# Mutations in a minibinder against aldose 1-epimerase

The target was aldose 1-epimerase from a Chloroflexota bacterium.

Target sequence: MVPTVEATGSLPDHGEAWRVPWEVVATGESECVMRAEGHAVPWRLERRIELGDVVRASYSLSNGGATEIPGYWCAHPLFRYEAGMEIDIGARLMGFAEGKSGKFFMPRGEIDHAGLRWRGGQAIEIAWDREATPYCGIWICNGDLGGYRQVAIEPATGGGDRPDSDEPPPMLAPGQVMSWWLEIRAG

Starting binder sequence: SFLSKFYKNGFSFLFGLFQAVDEMPPDEFLKEYDEFIKEVAKTENQKKWLKKMKKFLKEFLKKN

Computed backbone of the complex, before any changes:
Amino acid sequence: MVPTVEATGSLPDHGEAWRVPWEVVATGESECVMRAEGHAVPWRLERRIELGDVVRASYSLSNGGATEIPGYWCAHPLFRYEAGMEIDIGARLMGFAEGKSGKFFMPRGEIDHAGLRWRGGQAIEIAWDREATPYCGIWICNGDLGGYRQVAIEPATGGGDRPDSDEPPPMLAPGQVMSWWLEIRAG
Amino acid sequence: SFLSKFYKNGFSFLFGLFQAVDEMPPDEFLKEYDEFIKEVAKTENQKKWLKKMKKFLKEFLKKN
């Protein structure tokens, strides 16, 4: 999600990246490079997905405009939540009661990986670049908000759902670039 | 294939595949994914990359 999660000013809910066209700019046997650009904010985002024993996503965010912009980015990996699943965020997170939902941010830099394990034995581990994405949002919904059952692990450059939060991202000068990575492991 | 929305949109592609794997039967997903490859792969590298992604997703499915 770039350049925001929460709608603010002219920026839509969940930012611009889901609403703009993406271009596949290169494809190798084990990698795919895609890019997109913002409309309301002149951000440029390039994503390289590399396939090996893990899935590695590498990101490059730059300022394509003439003035400074916030370097705000937040991952949005949504998975099915089930009661009794294991959620490991440095300690075991106790699940939410039926009909409840919530979101919170981990303290800055406290974790750089998280694990999900379903009762059927499926597991996912997400690891990230703690230097560039030192924040992690945690979202859980257990049958709230119209019956959704969701969990998300959200590494981010800022500690809130907006770039102007009390935990702001770095600012990008014109032409300045910031980069980070995620890794996804099954099992 | 509904998976083509994730590829064309780019934003949801990586995590949209993990969500789709979780929401449908393994055999049905793999059939949809094969149809998706036929629809979107225009080069040998695209085909190879998408097949490697399928292998990773199958590994996740095997732990069902």
């Amino acid at each position: 999600m770039v350049p925001t999660v929460e709608a603010t000013g002219s920026l839509p809910d969940h930012g611009e990246a889901w609403r703009v066209p993406w271009e596949v700019v290169a494809t190798g046997e084990s990698e795919c490079v895609m890019r997109a650009e913002g409309h309301a904010v002149p951000w440029r985002l390039e994503r390289r997905i590399e396939l090996g024993d893990v899935v590695r996503a590498s990101y490059s965010l730059s300022n394509g405009g003439a003035t400074e912009i916030p370097g705000y980015w937040c991952a949005h990996p949504l998975f099915r939540y089930e009661a009794g699943m294991e959620i490991d965020i440095g300690a075991r997170l106790m699940g939410f009661a039926e009909g409840k939902s919530g979101k919170f941010f981990m303290p800055r830099g406290e974790i750089d990986h998280a694990g999900l394990r379903w009762r059927g034995g499926q597991a996912i581990e997400i690891a990230w670049d703690r230097e560039a994405t030192p924040y992690c949002g945690i979202w859980i919904c257990n049958g709230d908000l119209g019956g959704y059952r969701q969990v998300a692990i959200e590494p981010a450059t800022g500690g809130g759902d907006r770039p102007d939060s009390d935990e702001p991202p770095p600012m990008l000068a014109p032409g300045q670039v910031m980069s980070w990575w995620l890794e996804i492991r099954a099992g | 294939s509904f998976l083509s929305k994730f590829y064309k949109n780019g934003f949801s592609f990586l995590f949209g595949l993990f969500q789709a794997v979780d929401e449908m039967p393994p055999d049905e997903f793999l059939k949809e994914y094969d149809e998706f490859i036929k629809e979107v792969a225009k080069t040998e590298n695209q085909k190879k990359w998408l097949k490697k992604m399928k292998k990773f997703l199958k590994e996740f499915l095997k732990k069902n």

All structures and outcomes described here were computed predictions, not laboratory measurements.

## Design 1: G10M

The starting binder served as the first parent, the design against which a mutation was judged. G10M added a side chain to a loop glycine whose backbone hydrogen-bonded to target R47. Predicted affinity was lower, and the variant could not be placed reliably on the target. The loop may have needed glycine's small size or backbone freedom.

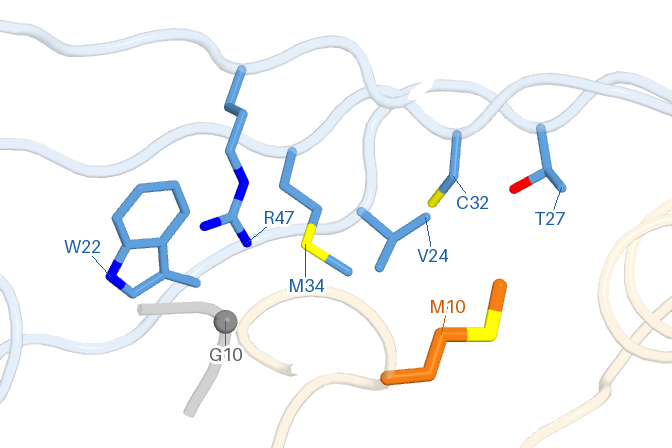
G10M near target W22, M34 and R47, with the old residue in gray, the new one in orange and target residues in blue. The close-ups each come from a single predicted structure, whose polar contacts are dashed; the text follows the consensus of the predictions, so the two can differ.

## Design 2: F11P

F11P put proline in the same loop, where phenylalanine had rested against target M1, A17, W18 and W22. Predicted affinity was about the same, and the parent was kept. Proline retained all these partners but M1, while binder N9 lost its hydrogen bond to target W18 and binder F13 left target M34. A smaller nonpolar ring apparently sufficed.

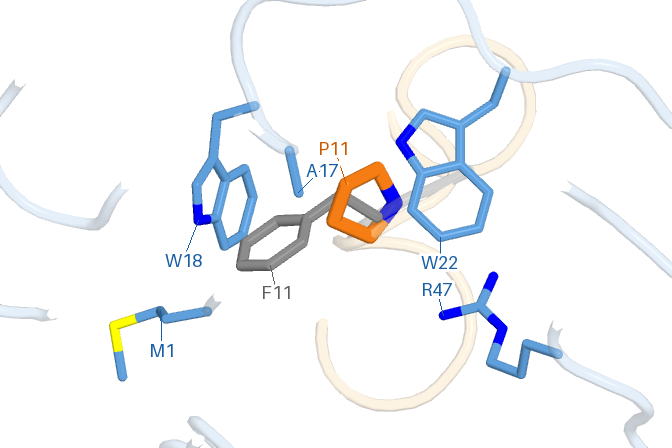
F11P beside target M1, A17, W18 and W22.

## Design 3: N9M

In helix 1, N9M replaced an asparagine that hydrogen-bonded to the backbone of target W18 and, through its own backbone, to target W22. The variant was predicted to bind worse and had no dependable pose. Since F11P had shed the W18 bond harmlessly, asparagine may have mattered more for shaping the turn out of the helix.

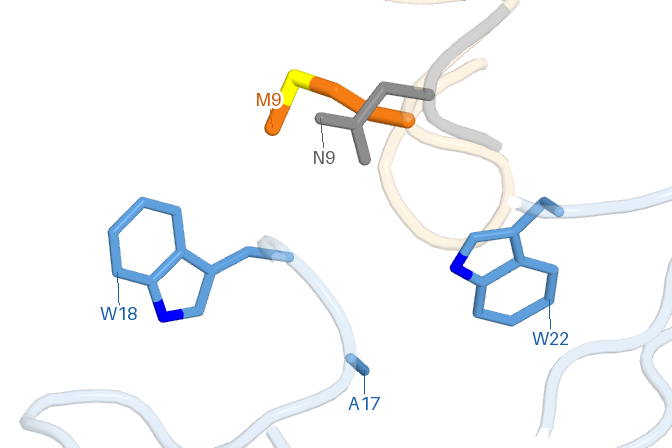
N9M with target A17, W18 and W22.

## Design 4: F18L

F18L shrank a helix 2 side chain that lay against target F79, I124 and I184. The modelled interaction got stronger, and this design became the parent. Leucine kept F79 and I184 but no longer reached I124. The contacts alone did not explain the gain, though leucine may have fitted this hydrophobic surface with less strain.

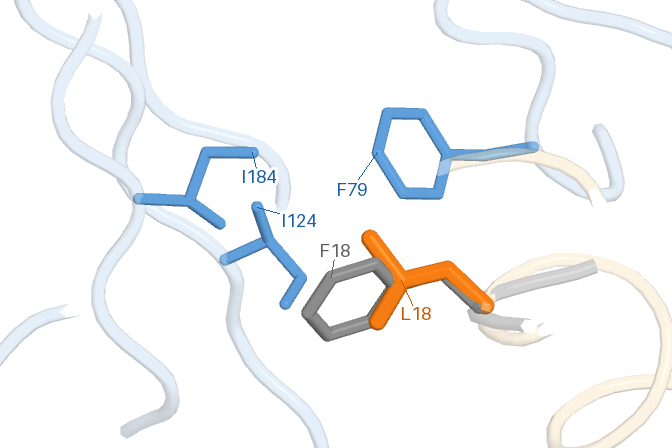
F18L among target F79, I124 and I184.

## Design 5: K63Q

K63Q removed a charge from the binder's terminal loop, where lysine touched target G121 and Q122. Expected binding was essentially unchanged, so the mutation was not carried forward. Glutamine stayed against Q122 and hydrogen-bonded to the backbone of target A123, perhaps an even trade for the lost G121 contact.

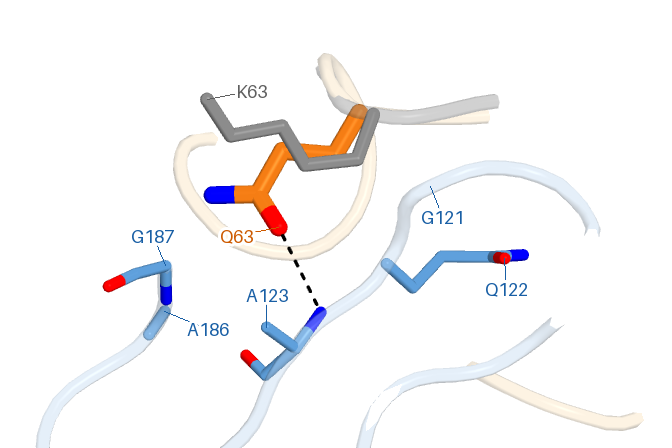
K63Q near target G121, Q122 and A123.

## Design 6: L14F

Binder L14, in helix 2, sat against target V55 and I184, and L14F made it aromatic. This design was expected to be a weaker binder than the parent. No reliable binding arrangement emerged, possibly because the rigid ring needed more room than these aliphatic residues allowed.

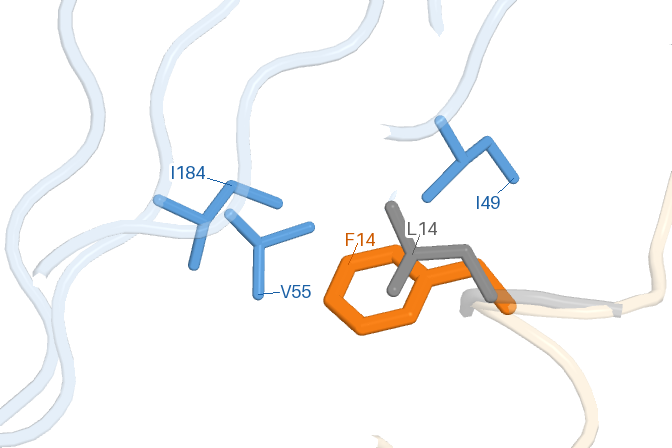
L14F with target I49, V55 and I184.

## Design 7: K52E

K52E reversed the charge of a helix 4 lysine that hydrogen-bonded to target S30 and leaned on S30 and L51. Predicted affinity was much lower, and the binder's position became uncertain. Glutamate is shorter than lysine and cannot ordinarily donate a side-chain hydrogen bond. It may also have been repelled by nearby target E29.

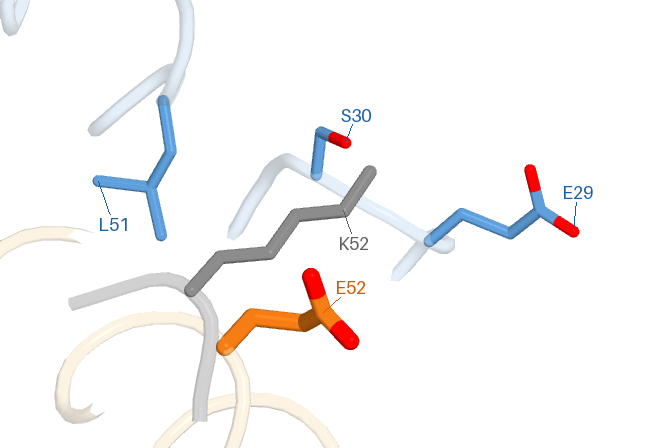
K52E beside target E29, S30 and L51.

## Design 8: F60W

F60W enlarged a helix 4 ring that contacted target W118, Q122, A123, I124 and A186. The modelled interaction got weaker, leaving no trustworthy pose to inspect. Phenylalanine was already well surrounded, so tryptophan's larger indole may have crowded the site.

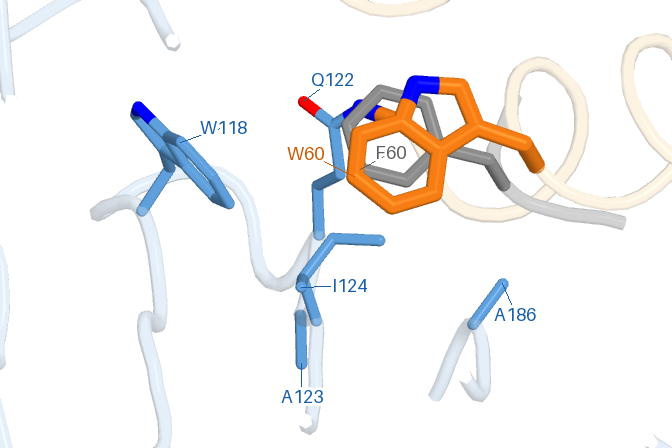
F60W among target W118, Q122, I124 and A186.

## Design 9: Q19F

Q19F placed an aromatic ring in helix 2, where glutamine had only grazed target L78. The variant was predicted to bind much worse and could not be positioned with confidence. So light a contact did not account for the loss, but the ring may have disturbed how the helix settled on the target.

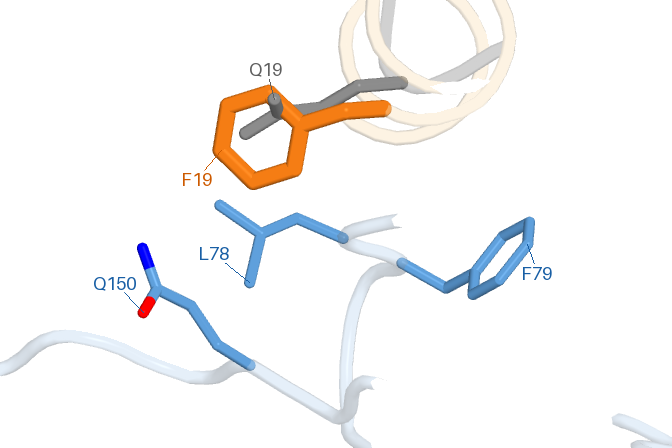
Q19F near target L78, F79 and Q150.

## Design 10: L14Y

L14Y substituted tyrosine for the helix 2 leucine that met target V55 and I184. Predicted affinity was far lower, again without a settled pose. Together with L14F, this suggested limited room for a ring, and burying tyrosine's hydroxyl among nonpolar groups could have added a further penalty.

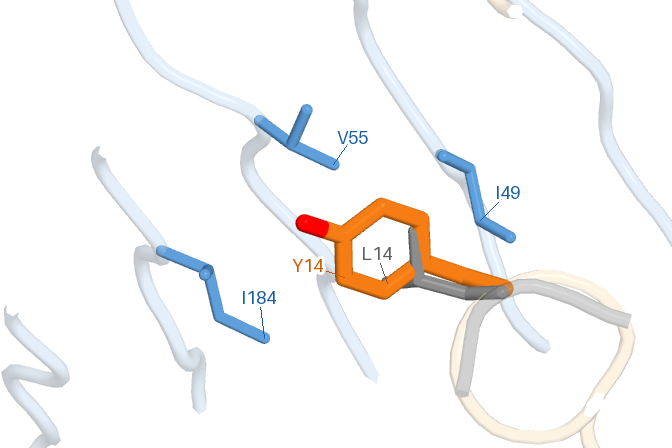
L14Y with target I49, V55 and I184.

## Design 11: D22F

D22F replaced a helix 2 aspartate that lay against target R80, forming a salt bridge with it and a hydrogen bond to its backbone. The modelled interaction got much stronger, and the design, now carrying F18L and D22F, became the parent.

Phenylalanine left R80 for target F79, W118, Q122, A123 and I124. Binder F15 and L18 gained target L182 and I124, respectively, and the backbone of binder F60 hydrogen-bonded to target Q122, although binder L14, W49 and F56 gave up some interactions. Covering a largely hydrophobic patch probably outweighed the salt bridge, whose charged partners could also be satisfied by water.

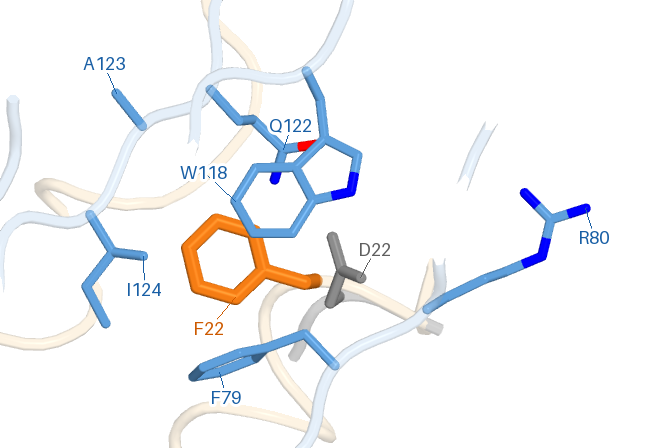
D22F with target F79, R80, W118, Q122 and I124.

## Design 12: L61R

L61R introduced a long, charged side chain into the terminal loop, where leucine only brushed target Q122. The design was expected to be a weaker binder. Arginine made equally little contact, but binder K62 and the F60 backbone disengaged from Q122, and binder F22 lost target A123. The cost therefore seemed indirect, arising from a shift in neighboring residues.

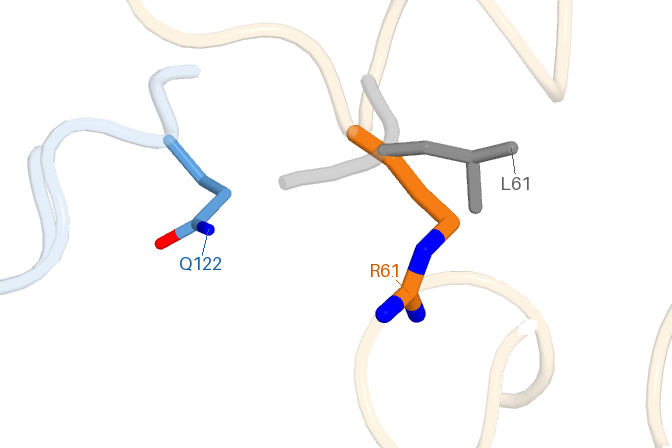
L61R near target Q122.

## Design 13: L61S

L61S exchanged the same leucine, at the fringe of target Q122, for a small polar residue. Predicted affinity hardly moved, and the parent stayed. Serine also just skimmed Q122. Binder K62 lost that residue, binder F56 traded target I184 for L51 and G52, and binder E23 reached target R80. Unlike arginine, serine preserved the F60 backbone hydrogen bond, which may explain why it was tolerated.

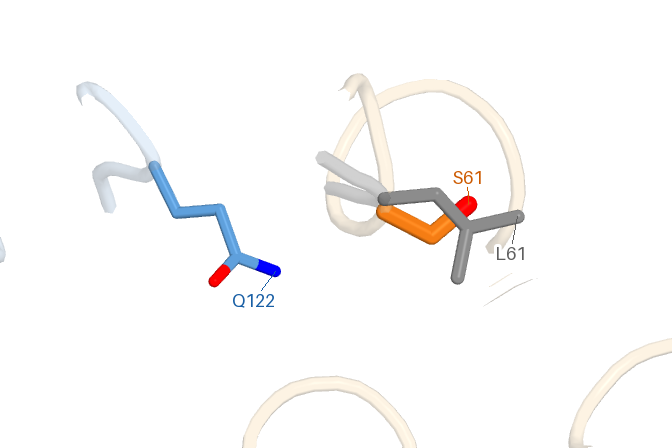
L61S near target Q122.

## Design 14: F11M

F11M put a flexible side chain in place of the loop phenylalanine that covered target M1, A17, W18 and W22. The variant was predicted to bind about equally well and was not retained. Methionine kept the same partners, and binder L14 regained target V55. As with proline, nonpolar contact appeared to matter more than aromaticity.

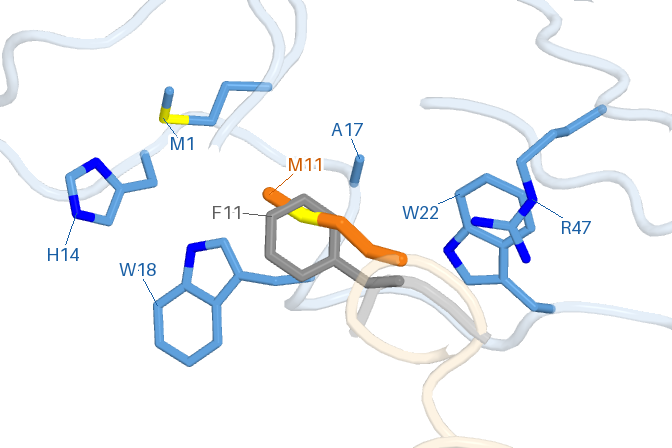
F11M beside target M1, A17, W18 and W22.

## Design 15: F15N

F15N made a helix 2 position smaller and polar, removing a ring that rested on target P77, L182 and I184. The modelled interaction got much weaker, and no convincing pose remained. Asparagine probably could neither fill this nonpolar site nor replace the hydrogen bonds it would lose on leaving water.

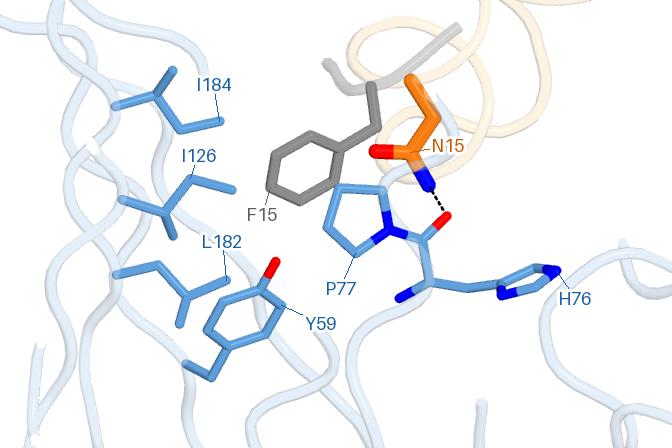
F15N among target P77, I126, L182 and I184.

## Design 16: F22L

F22L trimmed the helix 2 phenylalanine that touched target F79, W118, Q122, A123 and I124. Predicted affinity was higher, making this design the parent. Leucine kept F79, W118 and Q122, and its backbone gained a hydrogen bond to Q122. Binder E23 now lay against target R80 and hydrogen-bonded to its backbone, while binder K52 left target L51. The smaller side chain may have let the helix form these polar bonds while still covering the hydrophobic patch.

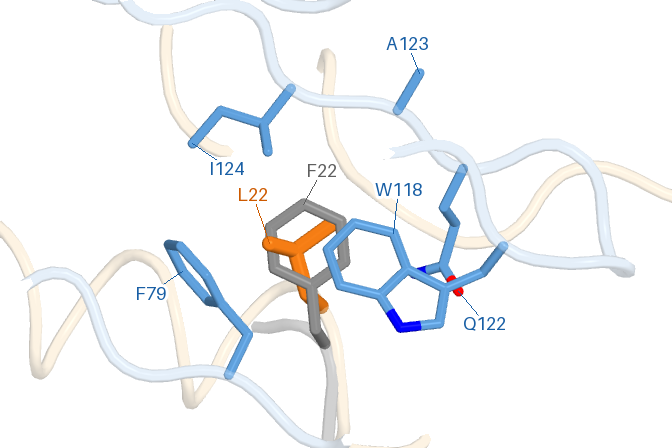
F22L with target F79, W118, Q122 and I124.

## Design 17: K62H

K62H changed a terminal-loop lysine that leaned on target Q122. The design was expected to be a far weaker binder. Histidine made no persistent target contact. The backbone hydrogen bonds from binder L22 and F60 to Q122 disappeared, as did the bond from binder E23 to target R80, despite gains along helix 4. Because L61S had lost the K62 contact without penalty, these missing hydrogen bonds were the likelier cause.

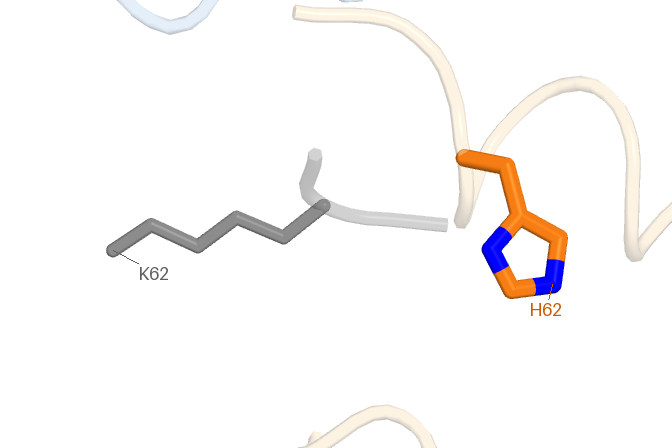
The K62H mutation in the binder.

## Design 18: Q19Y

Q19Y replaced the helix 2 glutamine, which in this parent rested against target F79. The variant was predicted to bind much worse. Tyrosine touched target L78 and F79, and new polar contacts included a salt bridge between binder E23 and target R80. However, binder L22 lost both F79 and its hydrogen bond to target Q122. Consistent with Q19F, a ring here may have displaced more valuable interactions.

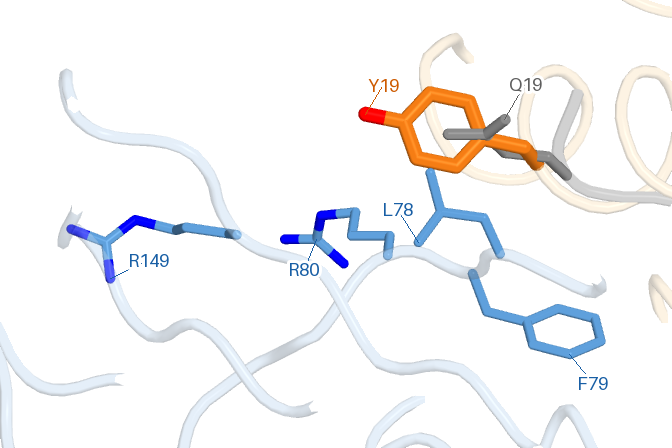
Q19Y near target L78, F79 and R80.

## The final design: F18L and D22L

Design 16 was the best overall. It carried F18L and D22L, the latter by way of phenylalanine, and was predicted to bind much better than the starting binder, with a confidently modelled interface.

Final binder sequence: SFLSKFYKNGFSFLFGLLQAVLEMPPDEFLKEYDEFIKEVAKTENQKKWLKKMKKFLKEFLKKN

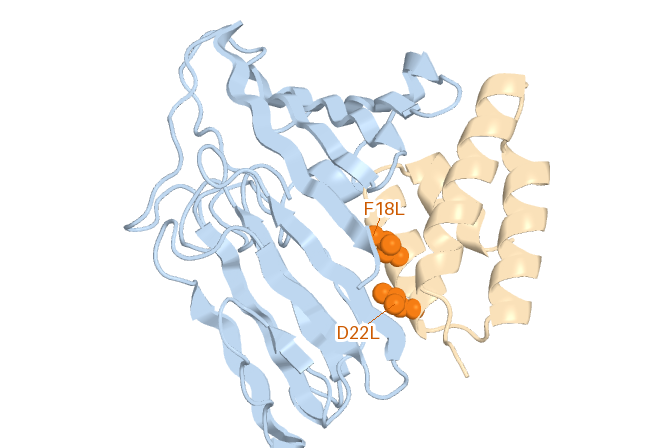
The final complex, with the target in pale blue, the binder in pale orange and the side chains changed by F18L and D22L as orange spheres.

## What the predictions favored

The predictions favored a hydrophobic face on binder helix 2, with side chains sized to their sites. L14, F15 and L18 converged on target I184, while L22 covered target F79 and W118. Leucine was preferred to phenylalanine at binder positions 14, 18 and 22, and the largest predicted gain came from making position 22 nonpolar, even at the cost of a salt bridge.

Binder helix 4 supplied another broad surface through W49, M53, F56 and F60, with K48 pairing with target E29 and K52 bonding to target S30. Of these binder positions, only 52 and 60 were varied, and the original residues fared better. Hydrogen bonds from the backbones of binder L22 and F60 to target Q122 appeared worth preserving, as did binder N9, G10 and K62. Binder position 11 accepted proline or methionine, 61 accepted serine, and 63 accepted glutamine.

The predictions disfavored aromatic rings at binder positions 14 and 19, methionine at 9 or 10, a small polar residue at 15, a negative charge at 52, tryptophan at 60, arginine at 61 and histidine at 62. Even positions with little target contact could lower predicted affinity, apparently by unsettling their neighbors.